Scientist: The target is a putative Blochmannia enzyme with an alpha/beta-hydrolase domain.

Target sequence: MQLNYRLRIPKTVYRRTPVIILHGLFGDLSNLGIVVKSIARYCYVVQVDLRNHGRSPHEQSMNYLVMAQDILDLLDHLLINKCIVIGHSMGGKVAMTLCMLAPQRISKIVVIDIAPIKYNLHNHDNIFHAIERVNISGVKNRNEAAHLMRQCCIDQTLILFLLKSFHQGSWVFNFSSIRNNYIHISDWNTYQTWWGPALFIRGALSSYFDDRYLHDVYHQFPQAHICMIPNAGHWVHWDNAIYVLSRINEFIIH

Starting minibinder: MGEEDKKELEVIAENLIKRSANAIKQFEELKDKSGFVTPELLIMFLEMFFEKFQEQYEMLEKG

Modelled complex:
């Protein structure tokens, strides 16, 4: 399957490893724009819409093995033998899966605020309910949709994030496929240990990554460096952008 | 725009102020410790953050 992507070329020709940027659930290739702009000053960057998101194809099958294979197909299409992968949330799990499926294609990973573990299947119930409320209502403008979603126990930041994908009563992402595959999206299978360099960035206030998961990270990624960002939630790259961007650039560029 | 929308815009504006101040503080703390923390990086973040605020404002005003 061929994914939608955007290519960013630095002004100066460098022999640096290309960088692949992967968004989280319900996102698109624009979501990590600040990370992309920062790194594209130094490196060749590929921003990607994952399957069922943005302008990429909609498919009924959605799990980390097929999503990682989509990225490998993209790398082959672009003639990229080896790359760095930066992934946020769901995109971070795709990056970690790539390390295990095709270790020789990956030089380093940056994983933003997700752990290599199985999460609770019900973690996104409120989000699914909020999207369903909007769908059933038949509303077409974002303001009316926002009013409905505020009744669904999700915060305003998340509501506004989701509504970026809402246009004239329709969602850009394939909601039905995502919901039907959420058991796979929340899942995780430990395949083997990957010994390459890995940077894990976690928000101190995030529920997605806490101290209970440190053993799972080091067991699967023994060379992991874990950077905890104070006063930051799941959107770490926005909550403490300057520090996070500095840390990523230092890790990527040497 | 209703009363609830105006209150939400006030919260968004307060978050803009807080996050901008935090970015400036981080720049000042790190500019002498990292060659990647430049005035350009700070300006780039602030520009993108203001664009995000504009999108949120338009979404609540226009739908």
């Amino acid at each position: 399957m061929q994914l939608n992507y955007r290519l960013r070329i630095p002004k100066t020709v460098y022999r640096r490893t290309p960088v692949i940027i992967l968004h989280g659930l319900f996102g698109d290739l624009s979501n990590l724009g600040i990370v992309v702009k920062s790194i594209a000053r130094y490196c060749y960057v590929v921003q990607v819409d994952l399957r069922n998101h943005g302008r990429s194809p909609h498919e009924q099958s959605m799990n980390y093995l097929v999503m990682a294979q989509d990225i490998l197909d993209l790398l082959d299409h672009l003639l990229i033998n080896k790359c760095i992968v930066i992934g946020h949330s769901m995109g971070g799990k795709v990056a970690m899966t790539l390390c295990m499926l095709a270790p020789q294609r990956i030089s380093k990973i940056v994983v933003i605020d997700i752990a290599p573990i199985k999460y609770n299947l019900h973690n996104h119930d409120n989000i699914f309910h909020a999207i369903e409320r909007v769908n059933i209502s038949g509303v077409k403008n974002r303001n009316e949709a926002a009013h409905l979603m505020r009744q669904c126990c999700i915060d305003q930041t998340l509501i506004l994030f989701l509504l970026k994908s809402f246009h004239q009563g329709s969602w850009v992402f394939n909601f039905s496929s995502i919901r039907n595959n959420y058991i796979h999206i929340s899942d995780w299978n430990t395949y083997q240990t990957w010994w390459g360099p890995a940077l894990f960035i976690r928000g101190a206030l995030s529920s997605y990554f806490d101290d209970r998961y440190l053993h799972d990270v080091y067991h699967q990624f023994p060379q992991a460096h874990i950077c905890m960002i104070p006063n930051a939630g799941h959107w770490v790259h926005w909550d403490n952008a300057i520090y996070v961007l500095s840390r990523i650039n230092e890790f990527i560029i040497h | 725009m209703g009363e609830e929308d105006k209150k939400e815009l006030e919260v968004i504006a307060e978050n803009l102020i807080k996050r901008s101040a935090n970015a400036i503080k981080q720049f000042e703390e790190l500019k002498d410790k990292s060659g990647f923390v430049t005035p350009e990086l700070l300006i780039m973040f602030l520009e993108m953050f203001f664009e995000k605020f504009q999108e949120q404002y338009e979404m609540l005003e226009k739908g």

All structures and binding outcomes here are computed predictions, not measurements.

What does changing the binder from F to V at position 45 do?

Colleague: It is expected to enhance affinity greatly, and this variant becomes the reference. In the binder's second helix, F45 rests against target I34, W238 and A241. Valine keeps I34 and A241 but trades W238 for I242, suggesting that a smaller side chain fits this hydrophobic patch better.

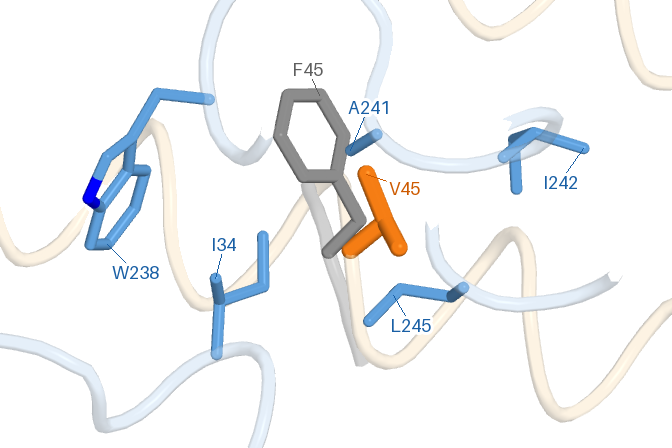
F to V at position 45, with the old side chain gray, the new one orange and target I34, W238, A241, I242 and L245 blue. Here and below, any dashes link polar atoms that lie close in one sampled model; the text goes by what most predictions agree on, which may be fewer bonds.

Scientist: What about K to R at position 18, in the first helix?

Colleague: Predicted affinity hardly changes, so the mutation is not kept. Lysine has no steady partner, while arginine forms a salt bridge with target D239. Binder V11 loses target Q156, which may offset that gain.

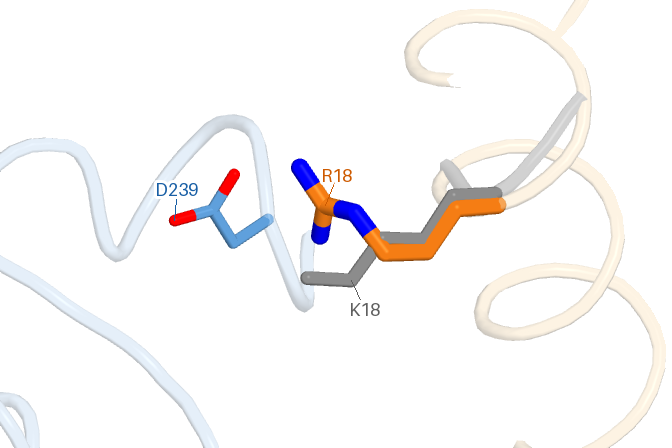
K to R at position 18, with target D239.

Scientist: And D to N at position 5, E to L at 8 and M to E at 44?

Colleague: Expected affinity stays level, and the reference stands. Position 5 switches its hydrogen bond from target H147 to N143. Position 8 exchanges a salt bridge with target R150 for hydrophobic contact with L160, while position 44 trades packing against target K37 and S38 for a salt bridge with R41.

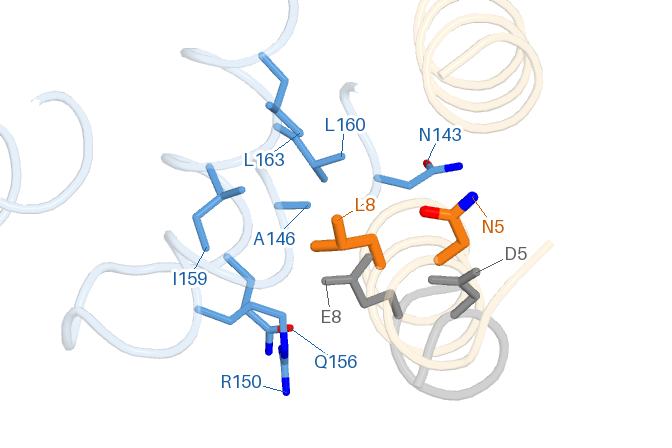
E to L at position 8 and D to N at 5, with target N143, R150 and L160.

Scientist: How do T to W at position 38, K to W at 52 and E to Q at 55 fare?

Colleague: They are expected to reduce affinity sharply. The tryptophans add packing against target R41 and L160, but neutral glutamine gives up the salt bridge to target K164. The binder also shifts, and its E4 loses target H147 and R150.

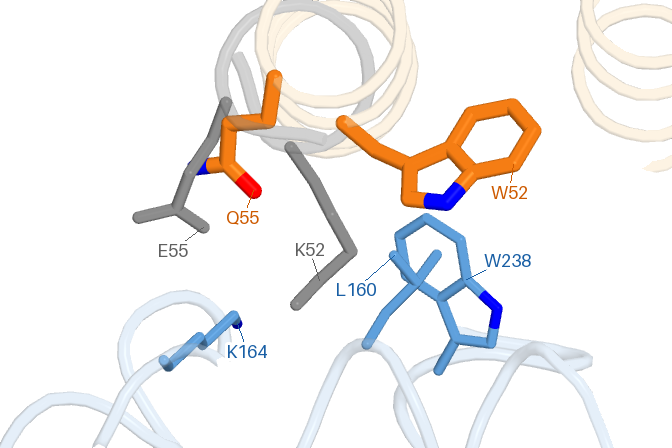
K to W at position 52 and E to Q at 55, with target L160, K164 and W238.

Scientist: What of A to W at position 23, Q to W at 26 and M to L at 44?

Colleague: A large reduction in affinity is predicted. Binder W23 only grazes the target, and L44 lacks methionine's contact with target S38. Binder W26 lies against target P230, I242 and Y243, without glutamine's hydrogen bonds to their segment's backbone at I242 and Y243. The added bulk may fit poorly.

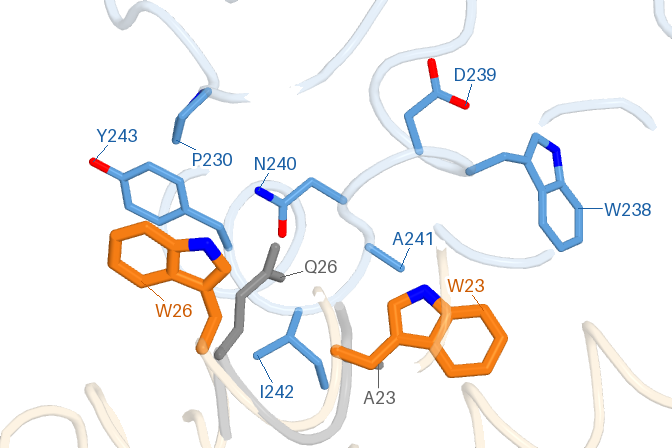
Q to W at position 26 and A to W at 23, with target P230, I242 and Y243.

Scientist: Take L to E at position 41, M to D at 44 and E to D at 47.

Colleague: That variant is expected to reduce affinity. Binder E41 hydrogen-bonds to target S38 and N249, binder D44 pairs with target K37 and R41, and binder D47 has no steady partner. These polar gains may not repay losing leucine's hydrophobic contact with target I242.

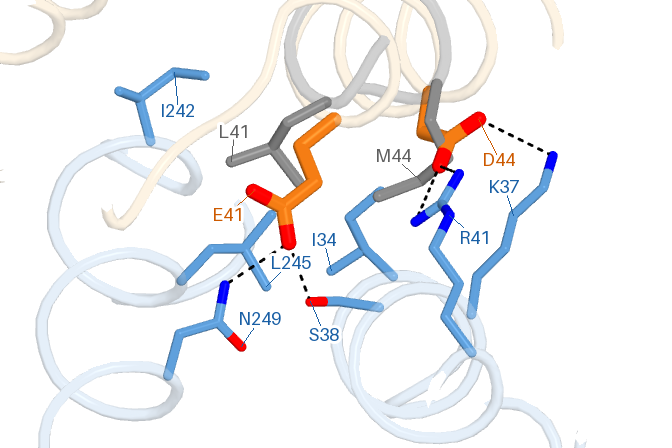
L to E at position 41 and M to D at 44, with target K37, S38, R41, I242 and N249.

Scientist: And E to L at position 8, F to I at 49 and K to E at 52?

Colleague: Predicted affinity is much the same, so none is kept. Position 8 loses its salt bridge to target R150 as position 52 gains one to target K164. Position 49 retains target W238 but loses A241.

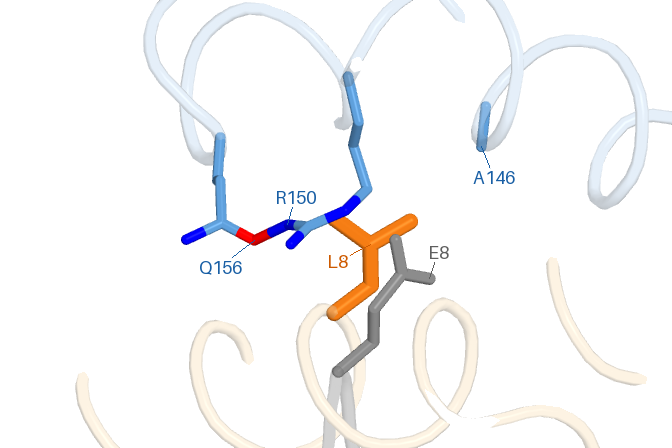
E to L at position 8, with target A146, R150 and Q156.

Scientist: What happens with E to H at position 8, K to F at 52 and M to W at 59?

Colleague: Together they are expected to reduce affinity. Histidine replaces the salt bridge to target R150 with a hydrogen bond, and binder E4 loses its bridge there too. Phenylalanine adds contacts with target L160 and K164, while tryptophan lacks methionine's contact with K164.

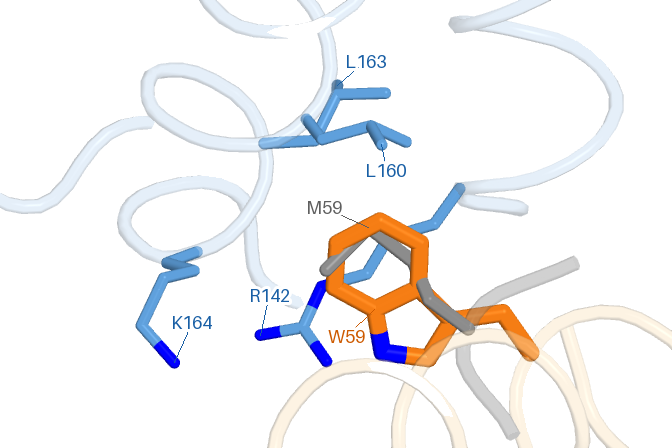
M to W at position 59, with target R142, L160, L163 and K164.

Scientist: How about V to S at position 11, F to W at 27 and M to N at 59?

Colleague: Reduced affinity is predicted. Serine loses target Q156, and either ring at 27 merely brushes target I242. Asparagine hydrogen-bonds to target R142 but gives up methionine's packing, probably suiting the target's nonpolar L160 and L163 poorly.

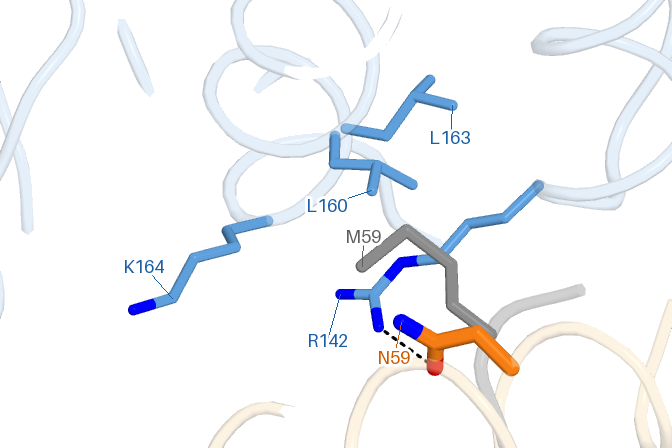
M to N at position 59, with target R142, L160, L163 and K164.

Scientist: And T to Y at position 38, E to D at 40 and V to I at 45?

Colleague: Expected affinity falls steeply. In the reference, T38 and E40 skim target R41, and V45 occupies the hydrophobic patch. The variant cannot be placed reliably on the target, so there are no new contacts to explain the result.

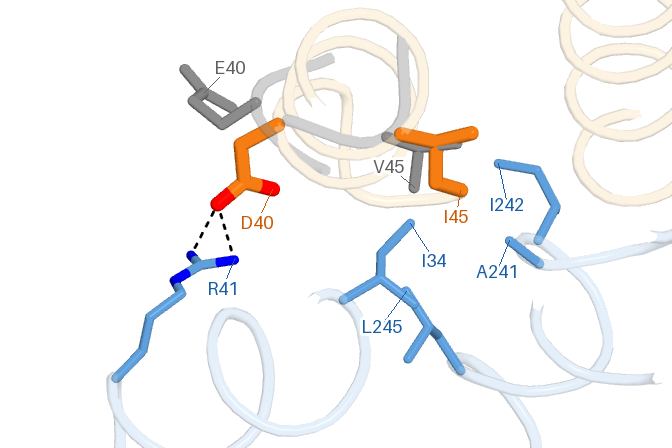
V to I at position 45 and E to D at 40, with target I34, R41, A241 and I242.

Scientist: What about D to N at position 5, E to L at 8 and Q to N at 56?

Colleague: They leave predicted affinity about level and are not kept. Position 5 moves its hydrogen bond from target H147 to N143, and position 8 loses the bridge to target R150. Position 56 recedes from target L160 as binder I12 reaches it.

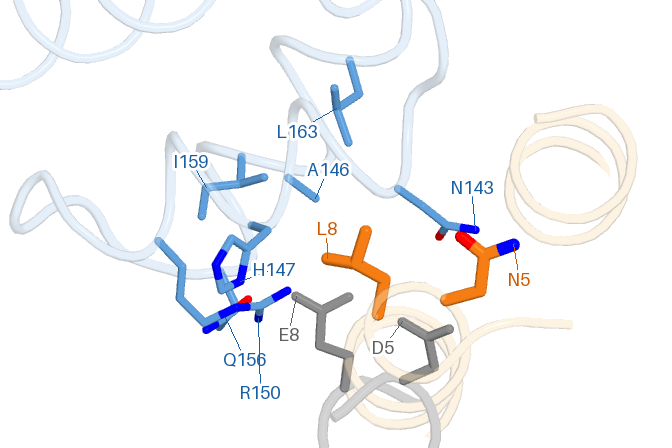
E to L at position 8 and D to N at 5, with target N143, H147 and R150.

Scientist: Consider L to V at position 42, M to F at 48 and M to L at 59.

Colleague: These are expected to reduce affinity greatly. Valine withdraws from target I242, phenylalanine loses target K37, and leucine loses target K164. All remain hydrophobic, so reach and shape probably matter.

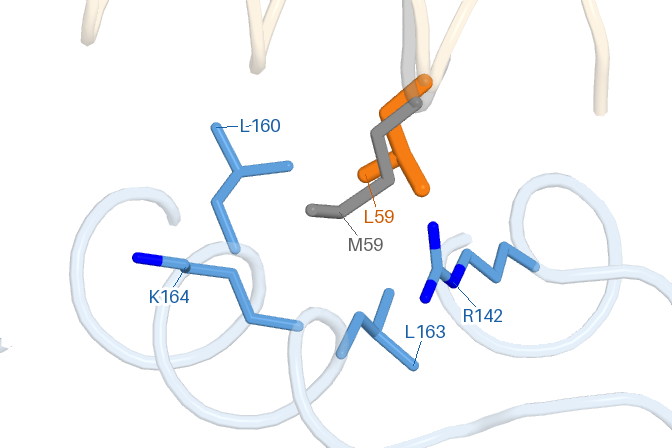
M to L at position 59, with target R142, L160, L163 and K164.

Scientist: And V to S at position 11, L to T at 30 and Q to I at 56?

Colleague: The prediction is strongly reduced affinity. Serine loses target Q156, and threonine scarcely reaches target Y243, where leucine rests. Position 56 keeps target L160. Lost packing along the first helix may contribute.

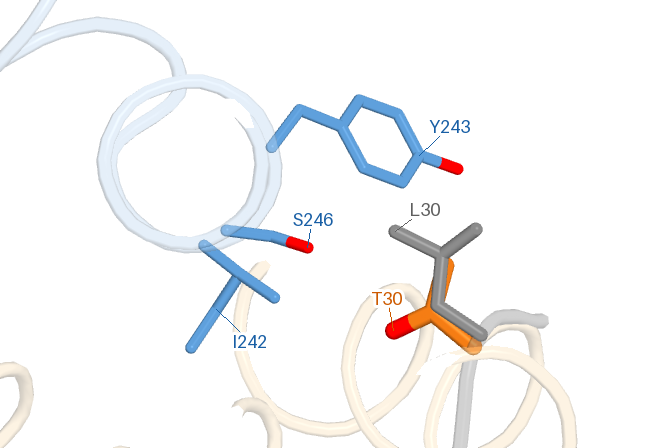
L to T at position 30, with target I242, Y243 and S246.

Scientist: What of K to R at position 18, Q to G at 26 and F to H at 49?

Colleague: This variant is expected to enhance affinity and becomes the reference. Arginine adds the bridge to target D239, glycine gives up the hydrogen bonds to the target's backbone, and histidine keeps target W238 but loses A241. Binder V11 and I12 now meet target L160. Arginine alone changes little, so the other mutations seem to contribute, perhaps by letting the helices settle differently.

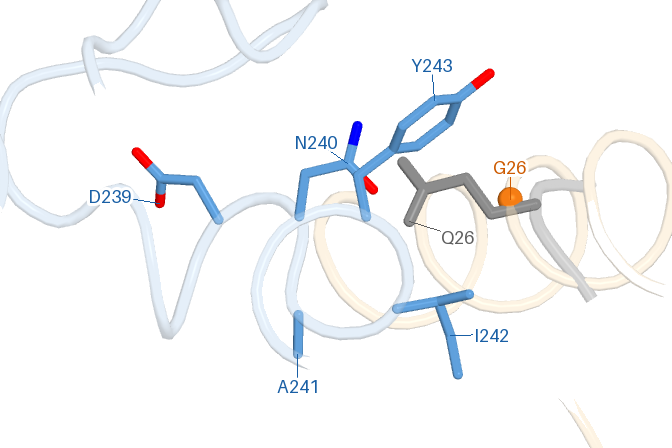
Q to G at position 26, with target N240, I242 and Y243.

Scientist: How does D to S at position 5 fare?

Colleague: No real change in affinity is expected, and the reference stands. Aspartate has no steady contact in this reference, and serine only brushes target N143.

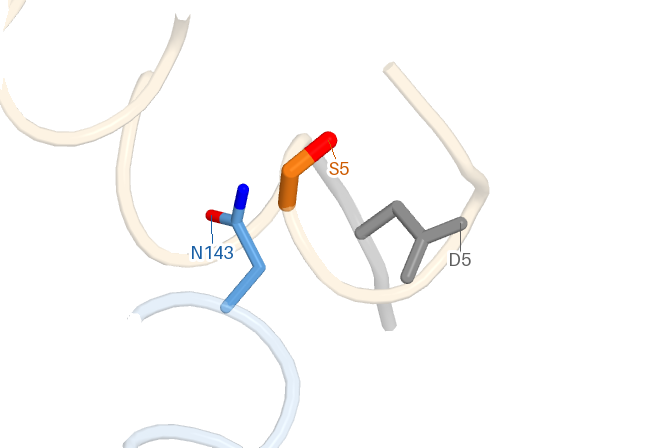
D to S at position 5, with target N143.

Scientist: And D to S at position 5, E to L at 8 and I to A at 12?

Colleague: Enhanced affinity is predicted, and all three are kept. Serine hydrogen-bonds to target N143, as do the backbones of binder E3 and E4. Position 8 trades its bridge to target R150 for packing against I159 and L160, while position 12 retreats from L160. Serine alone and leucine in other combinations bring no predicted gain, so alanine may make room for leucine, though no variant isolates it.

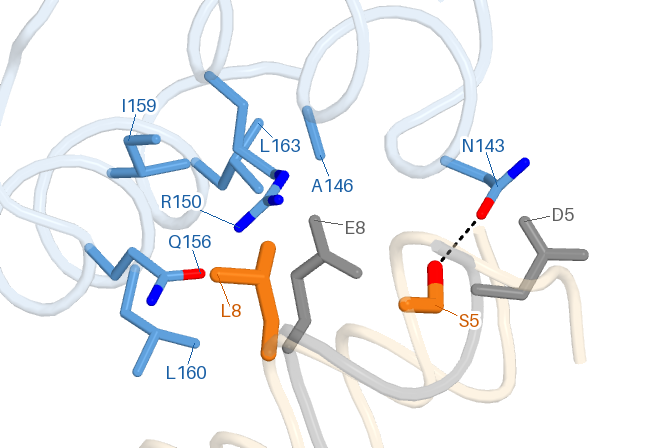
E to L at position 8 and D to S at 5, with target N143, R150, I159 and L160.

Scientist: Which design comes out best overall?

Colleague: That one, with far higher predicted affinity than the start. It carries S5, L8, A12, R18, G26, V45 and H49.

Final sequence: MGEESKKLLEVAAENLIRRSANAIKGFEELKDKSGFVTPELLIMVLEMHFEKFQEQYEMLEKG

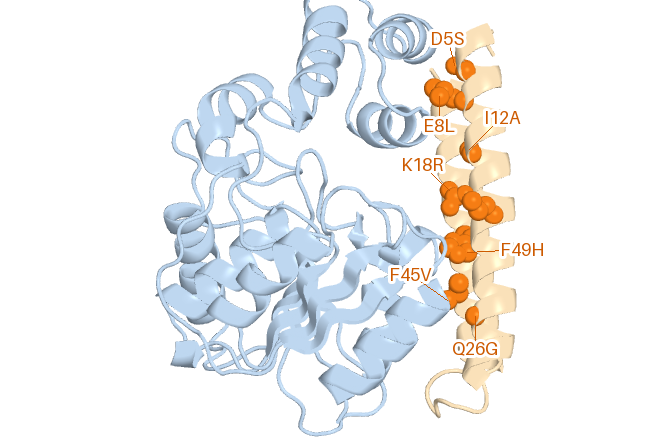
The final complex, with the target pale blue, the binder pale orange and side chains differing from the start as orange spheres.

Scientist: What does this target want from a binder?

Colleague: The predictions favor a compact hydrophobic residue at binder position 45, against target I34, A241 and I242. Around it, they favor keeping leucines at 30, 41 and 42 and flexible methionines at 44, 48 and 59, though that evidence comes from combined mutations. They also favor two sets: small polar S5 with hydrophobic L8 and small A12, and positive R18 with tiny G26 and aromatic H49. Binder R19, N22, S34 and F36 supply further modelled contacts but are never varied.

The predictions argue against phenylalanine at 45, paired tryptophans at 23 and 26, paired acids at 41 and 44, and combinations that put an aromatic at 52 or replace M59. Well-fitted hydrophobic packing appears to count for more than extra bulk or another salt bridge.